Researcher: How does a binder cover exposed hydrophobic side chains when acidic and basic ones lie right beside them? That is the problem at this site on ribonuclease P protein component 1 from Thermoplasma volcanium.

The target sequence is MIYISEFIGRHVEVIQSSNRYDVGISGQVSFETKNTFEITKGTGKVIVPKEGRIFTFDGKFKVDGSLINYRPEDRLREYRKILKKLGGN

The starting minibinder, 91 residues long, is SEAALRAHFRGILVRDSAAVAKHLRQHGDPMGRRLASEFERLANDPNPDFKAVARVIERIRRYFLALPEGQQPRQQLERLRILQALMEVLQ

Predicted complex (target, then binder):
């Protein structure tokens, strides 16, 4: 179910990345585009691409960013397609 | 299952409506407080009227957009946009 969720406001951490400098970036998701998360910690914010990264949400949900390259509204609209691709039907 | 999907989507509605309502109450005049209460009541109804939910979402969006541009809550407006899509899914 996490792959068809709303991520704004969730705690997020980058645990794997094709760009090693992204590993360990954490904070709250403050905004989401098709291809990126905006992650805010204190007064700082960073924009992190989804592609090639593995995220955890709320300290427990492991998510492959390459599987959620959708605008959040499109992710909800296309939930059946996403679930079928993951084998959850 | 279909029941599990419906519960999941209802969870998104409840969580995001609570966040928007909290924002309305923190910064709102009496209109904002009334909108917050109505939104939570409709979102938490055990048998939601999704058309009524969609109408209150639009009223809150208009309320926020009537604020000066630098005072418009970007995150809450985004939540409302996402919830509008969710209401289409739940119909």
């Amino acid at each position: 179910m996490i792959y068809i969720s709303e991520f704004i406001g969730r705690h997020v951490e980058v645990i794997q990345s094709s760009n090693r400098y992204d590993v360990g970036i954490s904070g709250q998701v403050s905004f989401e585009t098709k291809n990126t998360f905006e992650i805010t910690k204190g007064t700082g914010k960073v924009i992190v691409p989804k592609e090639g990264r593995i995220f955890t949400f709320d300290g427990k949900f492991k998510v492959d960013g390459s599987l959620i390259n959708y605008r959040p509204e499109d992710r909800l609209r296309e939930y059946r397609k996403i679930l079928k691709k993951l084998g959850g039907n | 299952s279909e029941a599990a999907l419906r519960a999941h989507f209802r969870g998104i509605l409840v969580r995001d409506s609570a966040a928007v309502a909290k924002h309305l109450r923190q910064h709102g005049d009496p209109m904002g407080r009334r909108l917050a209460s109505e939104f939570e009541r409709l979102a938490n109804d055990p048998n939601p009227d999704f058309k009524a939910v969609a109408r209150v979402i639009e009223r809150i969006r208009r309320y926020f957009l009537a604020l000066p541009e630098g005072q418009q809550p970007r995150q809450q407006l985004e939540r409302l946009r996402i919830l509008q899509a969710l209401m289409e899914v739940l119909q």

Modeller: The binder faces the site with helices 1 and 4. All structures and binding effects here are calculated, and only experiments could confirm them.

Researcher: What happens with His8 to Thr in helix 1 and Arg79 to Met in helix 4?

Modeller: Computed binding goes down sharply, so the starting design remains our reference. His8 lies against target Met1, Ile4 and Ser5 and hydrogen-bonds to the backbone of the first two, while Arg79 only grazes the target. The variant cannot be placed reliably, so its contacts are unknown and neither mutation can be blamed alone.

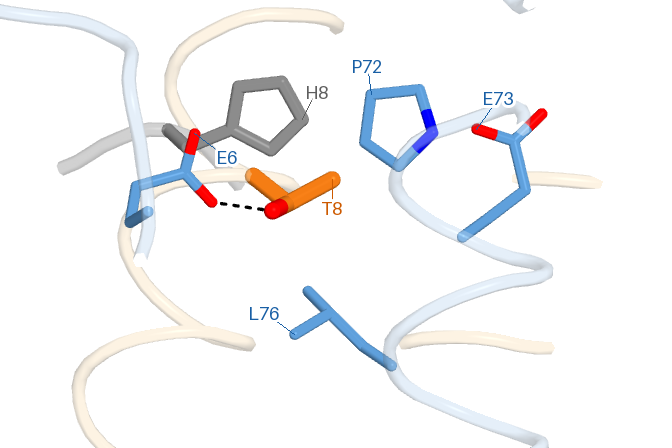
His8 to Thr near target Glu6, Pro72, Glu73 and Leu76, with the old binder overlaid on the new pose, the old side chain gray, the new orange and target residues blue. The close-ups each come from a single predicted structure, whose polar contacts are dashed; a bond that most other predictions lack is treated as absent in the text.

Researcher: And Leu5 to Val with Gln75 to Glu?

Modeller: The pair is predicted to be advantageous and becomes the reference. Val5 keeps leucine's contacts with target Met1 and Tyr79 and adds Ile4. Glu75 still touches target Ile8 but loses glutamine's hydrogen bond to the Ser30 backbone. Binder Glu2 also gains a salt bridge to target Arg80. The smaller valine may let helix 1 settle better, though its contribution is not isolated.

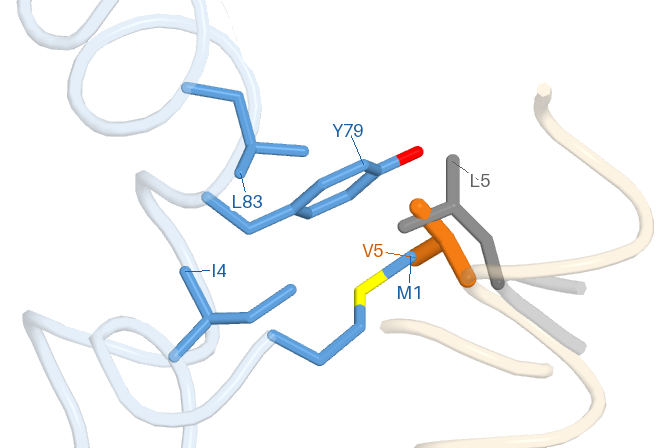
Leu5 to Val beside target Met1, Ile4, Tyr79 and Leu83.

Researcher: What about Glu78 to Arg and Arg81 to Asp, both in helix 4?

Modeller: That is computed to be unfavorable, and both are dropped. Arg78 gains a salt bridge to target Glu6 but leaves Phe31. Asp81 puts a negative charge beside target Glu73, where arginine forms a salt bridge. Repulsion and lost packing plausibly outweigh the new pairing.

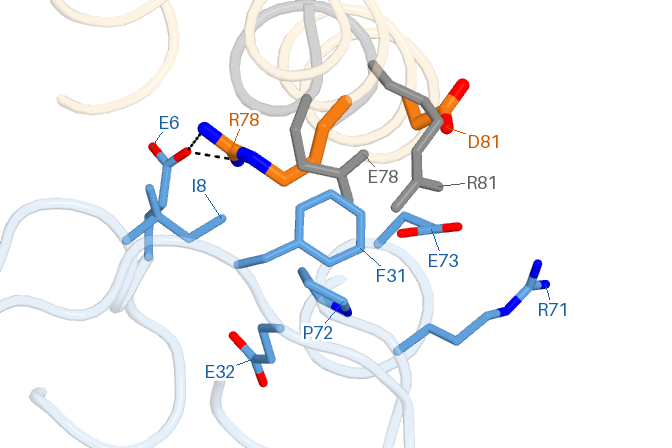
Glu78 to Arg and Arg81 to Asp near target Glu6, Ile8, Phe31 and Glu73.

Researcher: How does Ala4 to Met in helix 1 fare?

Modeller: It is predicted to be tolerated, with no gain, so the reference stays. Methionine rests against target Met1, which alanine hardly reaches, but that contact seems to add little.

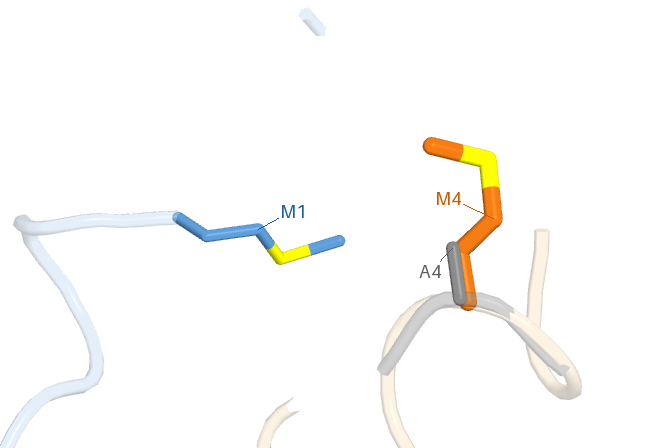
Ala4 to Met beside target Met1.

Researcher: And His8 to Val?

Modeller: Computed binding goes down, so histidine stays. Valine touches target Ile4 and Leu76 but loses Met1, along with the hydrogen bonds to Ser5 and the Met1 and Ile4 backbone. Its shorter reach, its lack of polar atoms, or both could be responsible.

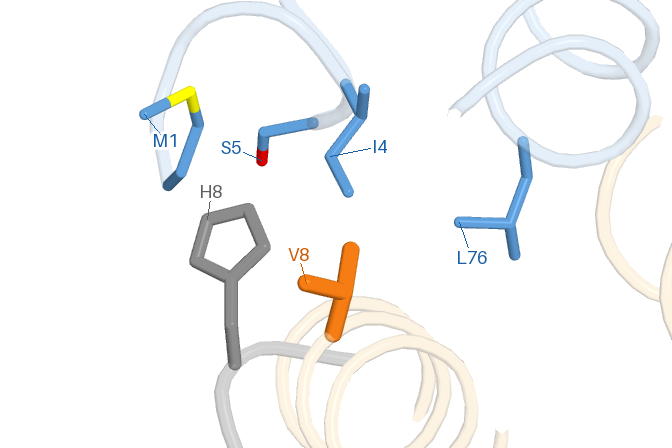
His8 to Val near target Met1, Ile4, Ser5 and Leu76.

Researcher: What of Asp16 to Gln in helix 1, with Lys51 to Arg in helix 3?

Modeller: Computed binding goes up, and this variant becomes the reference. Asp16 holds a negative charge near target Glu6, whereas neutral glutamine hydrogen-bonds to that side chain and to the Ile8 backbone. Binder position 51 has no stable target contact either way. Glutamine is therefore the likelier cause, and the gain comes despite binder Arg81 losing its salt bridge.

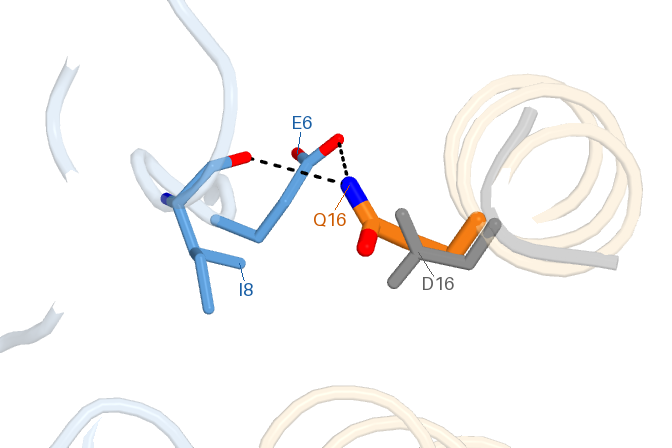
Asp16 to Gln beside target Glu6 and Ile8.

Researcher: Arg61 to Lys, in helix 3?

Modeller: Computed binding is essentially unchanged, and the reference stands. Both residues are positive, and neither consistently touches the target.

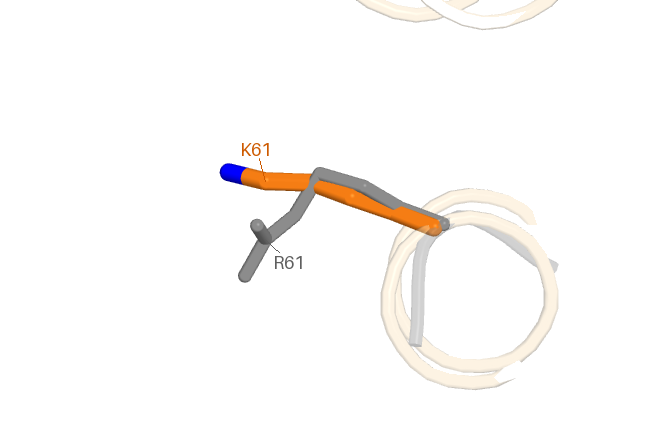
Arg61 to Lys, with no target residue near enough to draw.

Researcher: And Phe39 to Leu in helix 2?

Modeller: It is predicted to be tolerated but is not kept. Neither side chain engages the target, and the contact shifts at binder Gln16 and Glu78 bring no net benefit.

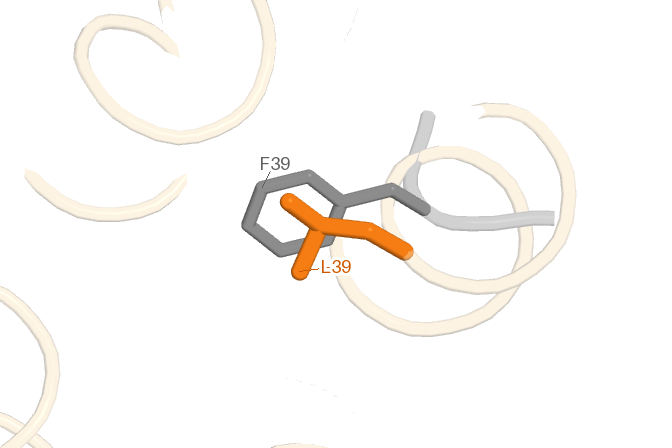
Phe39 to Leu, with no target residue in range.

Researcher: What do Val5 to Met and Glu75 to Gln do?

Modeller: Computed binding stays level, so neither is adopted. Methionine keeps valine's contacts with target Met1, Ile4 and Tyr79 and extends to Leu83. Either residue at binder position 75 rests on target Ser30. The hydrophobic patch apparently accepts a longer side chain without needing one.

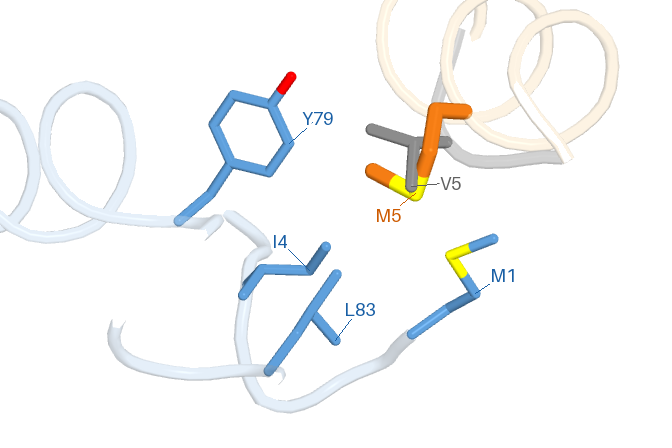
Val5 to Met among target Met1, Ile4, Tyr79 and Leu83.

Researcher: How about Arg15 to Gln in helix 1?

Modeller: That is predicted to be damaging, and arginine stays. Arg15 sits near the like charge of target Arg10 but forms a salt bridge with Glu6. Glutamine merely brushes Arg10, and binder Ile12 and Gln16 lose, respectively, their packing and hydrogen bond to target Glu6. Engaging this acid seems worth the nearby repulsion.

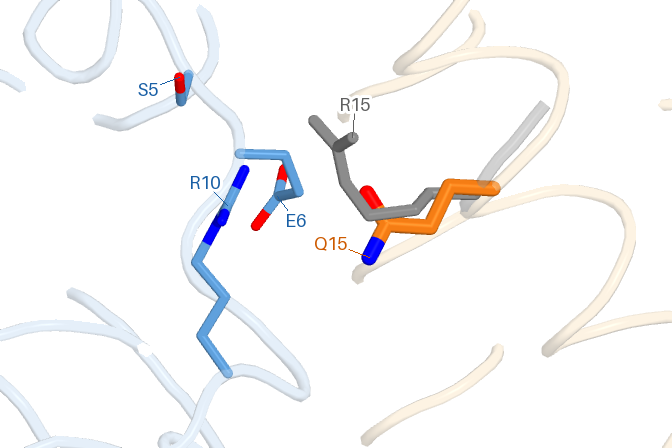
Arg15 to Gln near target Ser5, Glu6 and Arg10.

Researcher: And His8 to Met with Glu75 to Phe?

Modeller: Together they are predicted to be tolerated, leaving the reference in place. Methionine loses histidine's backbone hydrogen bonds but still covers target Met1, Ile4 and Ser5. Phenylalanine spreads beyond target Ser30 onto Ile8, Gly9 and Gln28. Packing may suffice at binder position 8, or phenylalanine may offset a loss there.

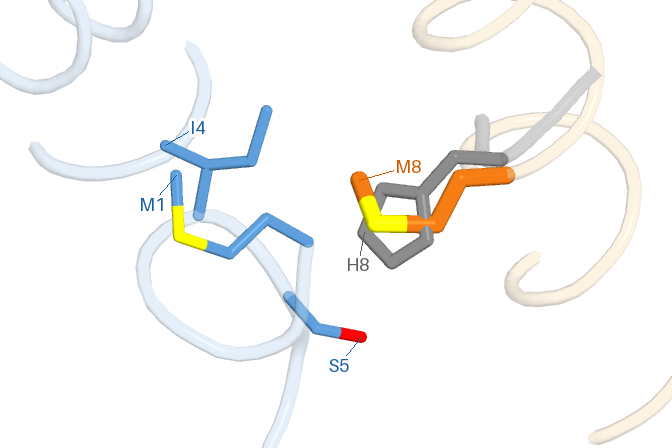
His8 to Met beside target Met1, Ile4 and Ser5.

Researcher: What about Ser1 to Asp at the N-terminus and Ala85 to Ser in helix 4?

Modeller: The computed effect is neutral, and neither is retained. Binder position 1 makes no lasting target contact. Ser85 stays against target Glu73 and replaces alanine's packing on Arg77 with a hydrogen bond, which may only repay the cost of taking water from those groups.

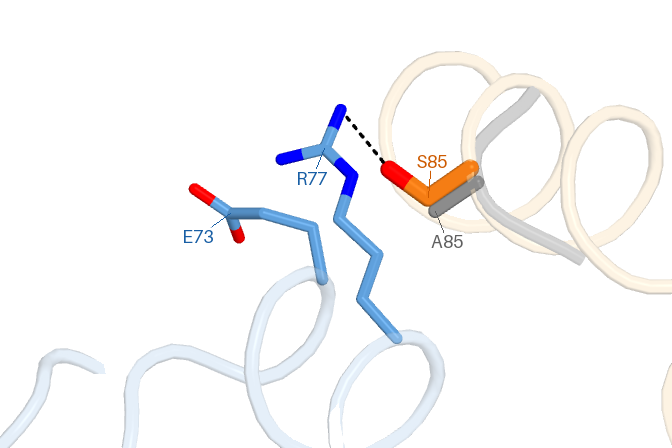
Ala85 to Ser beside target Glu73 and Arg77.

Researcher: His8 to Ile with Ala85 to Arg?

Modeller: Computed binding holds steady, and the reference is unchanged. Isoleucine lacks histidine's hydrogen bonds but covers target Met1 and Ile4. Since valine there loses Met1, reach may matter more than hydrogen bonding, though the second mutation clouds the comparison. Arg85 keeps alanine's contacts with target Glu73 and Arg77 while bringing like charge near the latter, perhaps offset by binder Arg81 regaining its salt bridge.

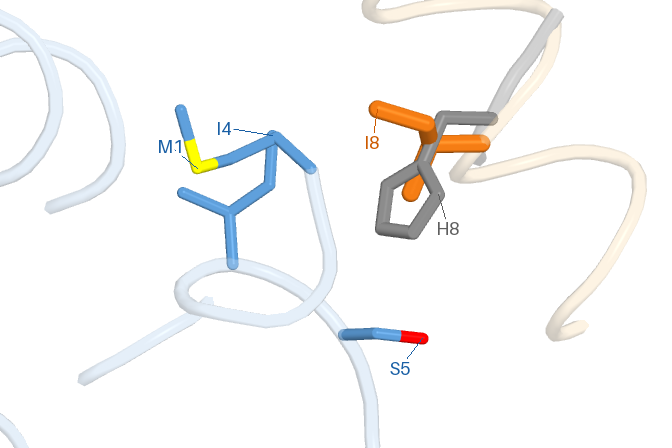
His8 to Ile near target Met1, Ile4 and Ser5.

Researcher: And Glu78 to Asn with Ile82 to Val, in helix 4?

Modeller: This variant is predicted to be tolerated and is not carried forward. Asparagine stays on target Ile8 and Phe31, removes the negative charge near Glu73 and hydrogen-bonds to the Glu32 backbone. Val82, like isoleucine, touches target Pro72. The contacts do not explain why no gain follows.

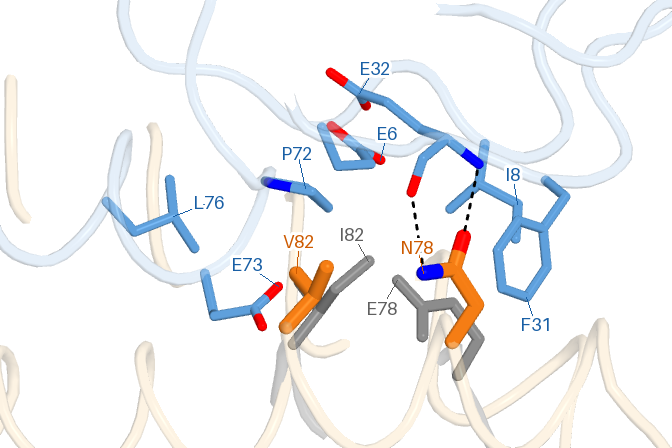
Glu78 to Asn and Ile82 to Val near target Ile8, Phe31, Glu32, Pro72 and Glu73.

Researcher: What happens with Glu78 to Leu?

Modeller: It is computed to be favorable and joins the reference. Leucine keeps target Ile8 and Phe31, adds Glu32 and Pro72, and removes the charge near Glu73, which pairs with binder Arg81 again. The asparagine variant also removes that charge and restores that pairing, so hydrophobic packing is the likelier source of the gain.

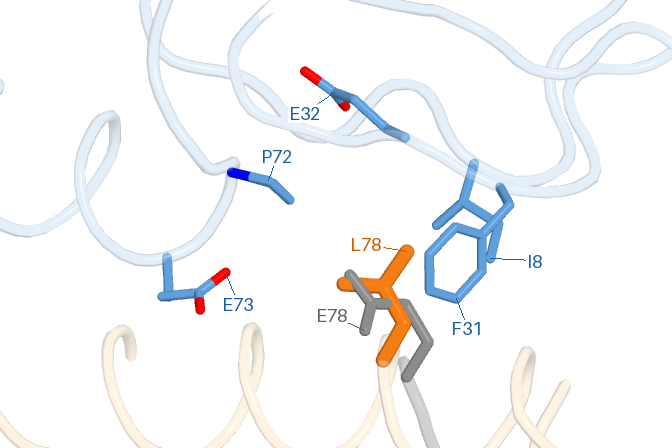
Glu78 to Leu among target Ile8, Phe31, Glu32, Pro72 and Glu73.

Researcher: And Gln16 to Asp with Glu75 to Gln?

Modeller: The pair is predicted to be damaging and is set aside. Aspartate gives up glutamine's hydrogen bonds and puts negative charge beside target Glu6, which also loses its salt bridge with binder Arg15. Gln75 touches target Ile8 and hydrogen-bonds to the Ser30 backbone. Because Glu75 to Gln is tolerated alongside Val5 to Met, aspartate is the stronger suspect.

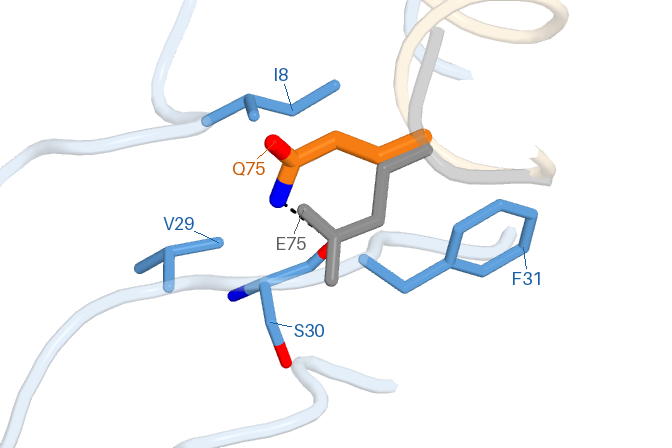
Glu75 to Gln near target Ile8, Val29, Ser30 and Phe31.

Researcher: How about Asp45 to Ala in a loop, with Gln76 to Glu in helix 4?

Modeller: Computed binding barely moves, so the reference stays. Neither position holds a contact with the target before or after mutation.

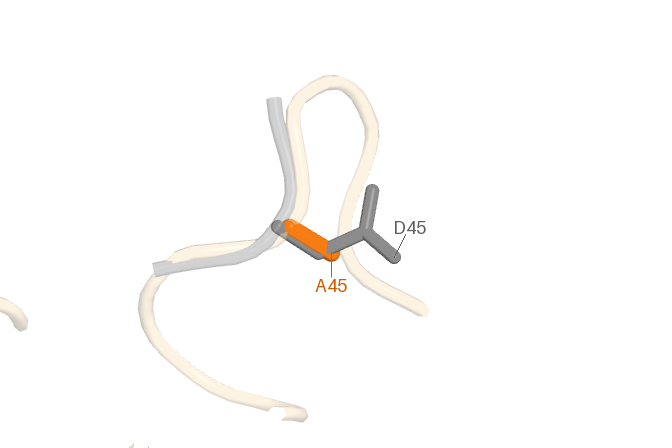
Asp45 to Ala, with no target residue close enough to show.

Researcher: Which design comes out best overall?

Modeller: The one carrying Leu5 to Val, Asp16 to Gln, Lys51 to Arg, Gln75 to Glu and Glu78 to Leu. Its predicted binding is far better than the starting design's, and its interface is modelled with confidence.

Its sequence is SEAAVRAHFRGILVRQSAAVAKHLRQHGDPMGRRLASEFERLANDPNPDFRAVARVIERIRRYFLALPEGQQPREQLLRLRILQALMEVLQ

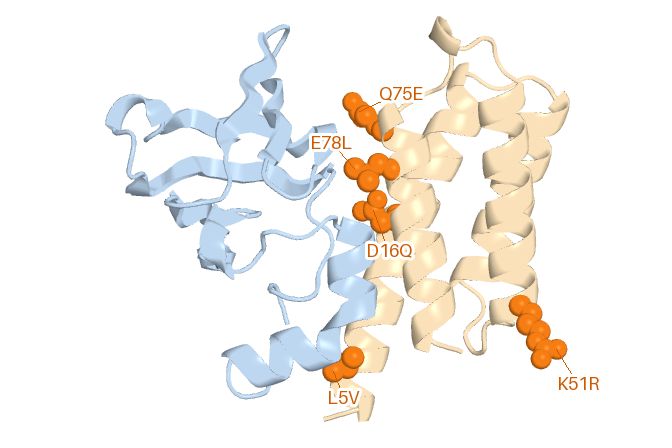
The final complex, with the target pale blue, the binder pale orange and side chains that differ from the start as orange spheres.

Researcher: So what does this target want from a binder?

Modeller: The predictions favor hydrophobic cover on two patches: binder Leu78 against target Ile8, Phe31 and Pro72, and binder Val5 and Phe9 against target Ile4 and Tyr79. Binder position 8 suits a side chain that reaches target Met1, either histidine or, in the pairs examined, methionine or isoleucine. Target Glu6 is best met by a positive residue at binder position 15 and a neutral hydrogen-bonding one at 16. Binder Arg74, Arg81 and Glu88 pair with target Glu38, Glu73 and Arg77, though none is tested alone.

The predictions disfavor valine at binder position 8 and glutamine at 15. From paired mutations, they also argue against threonine at 8 and acids at 16 or 81, which face the target's own acids. Binder positions 75 and 85 appear permissive, and mutations confined to positions away from the interface make little computed difference.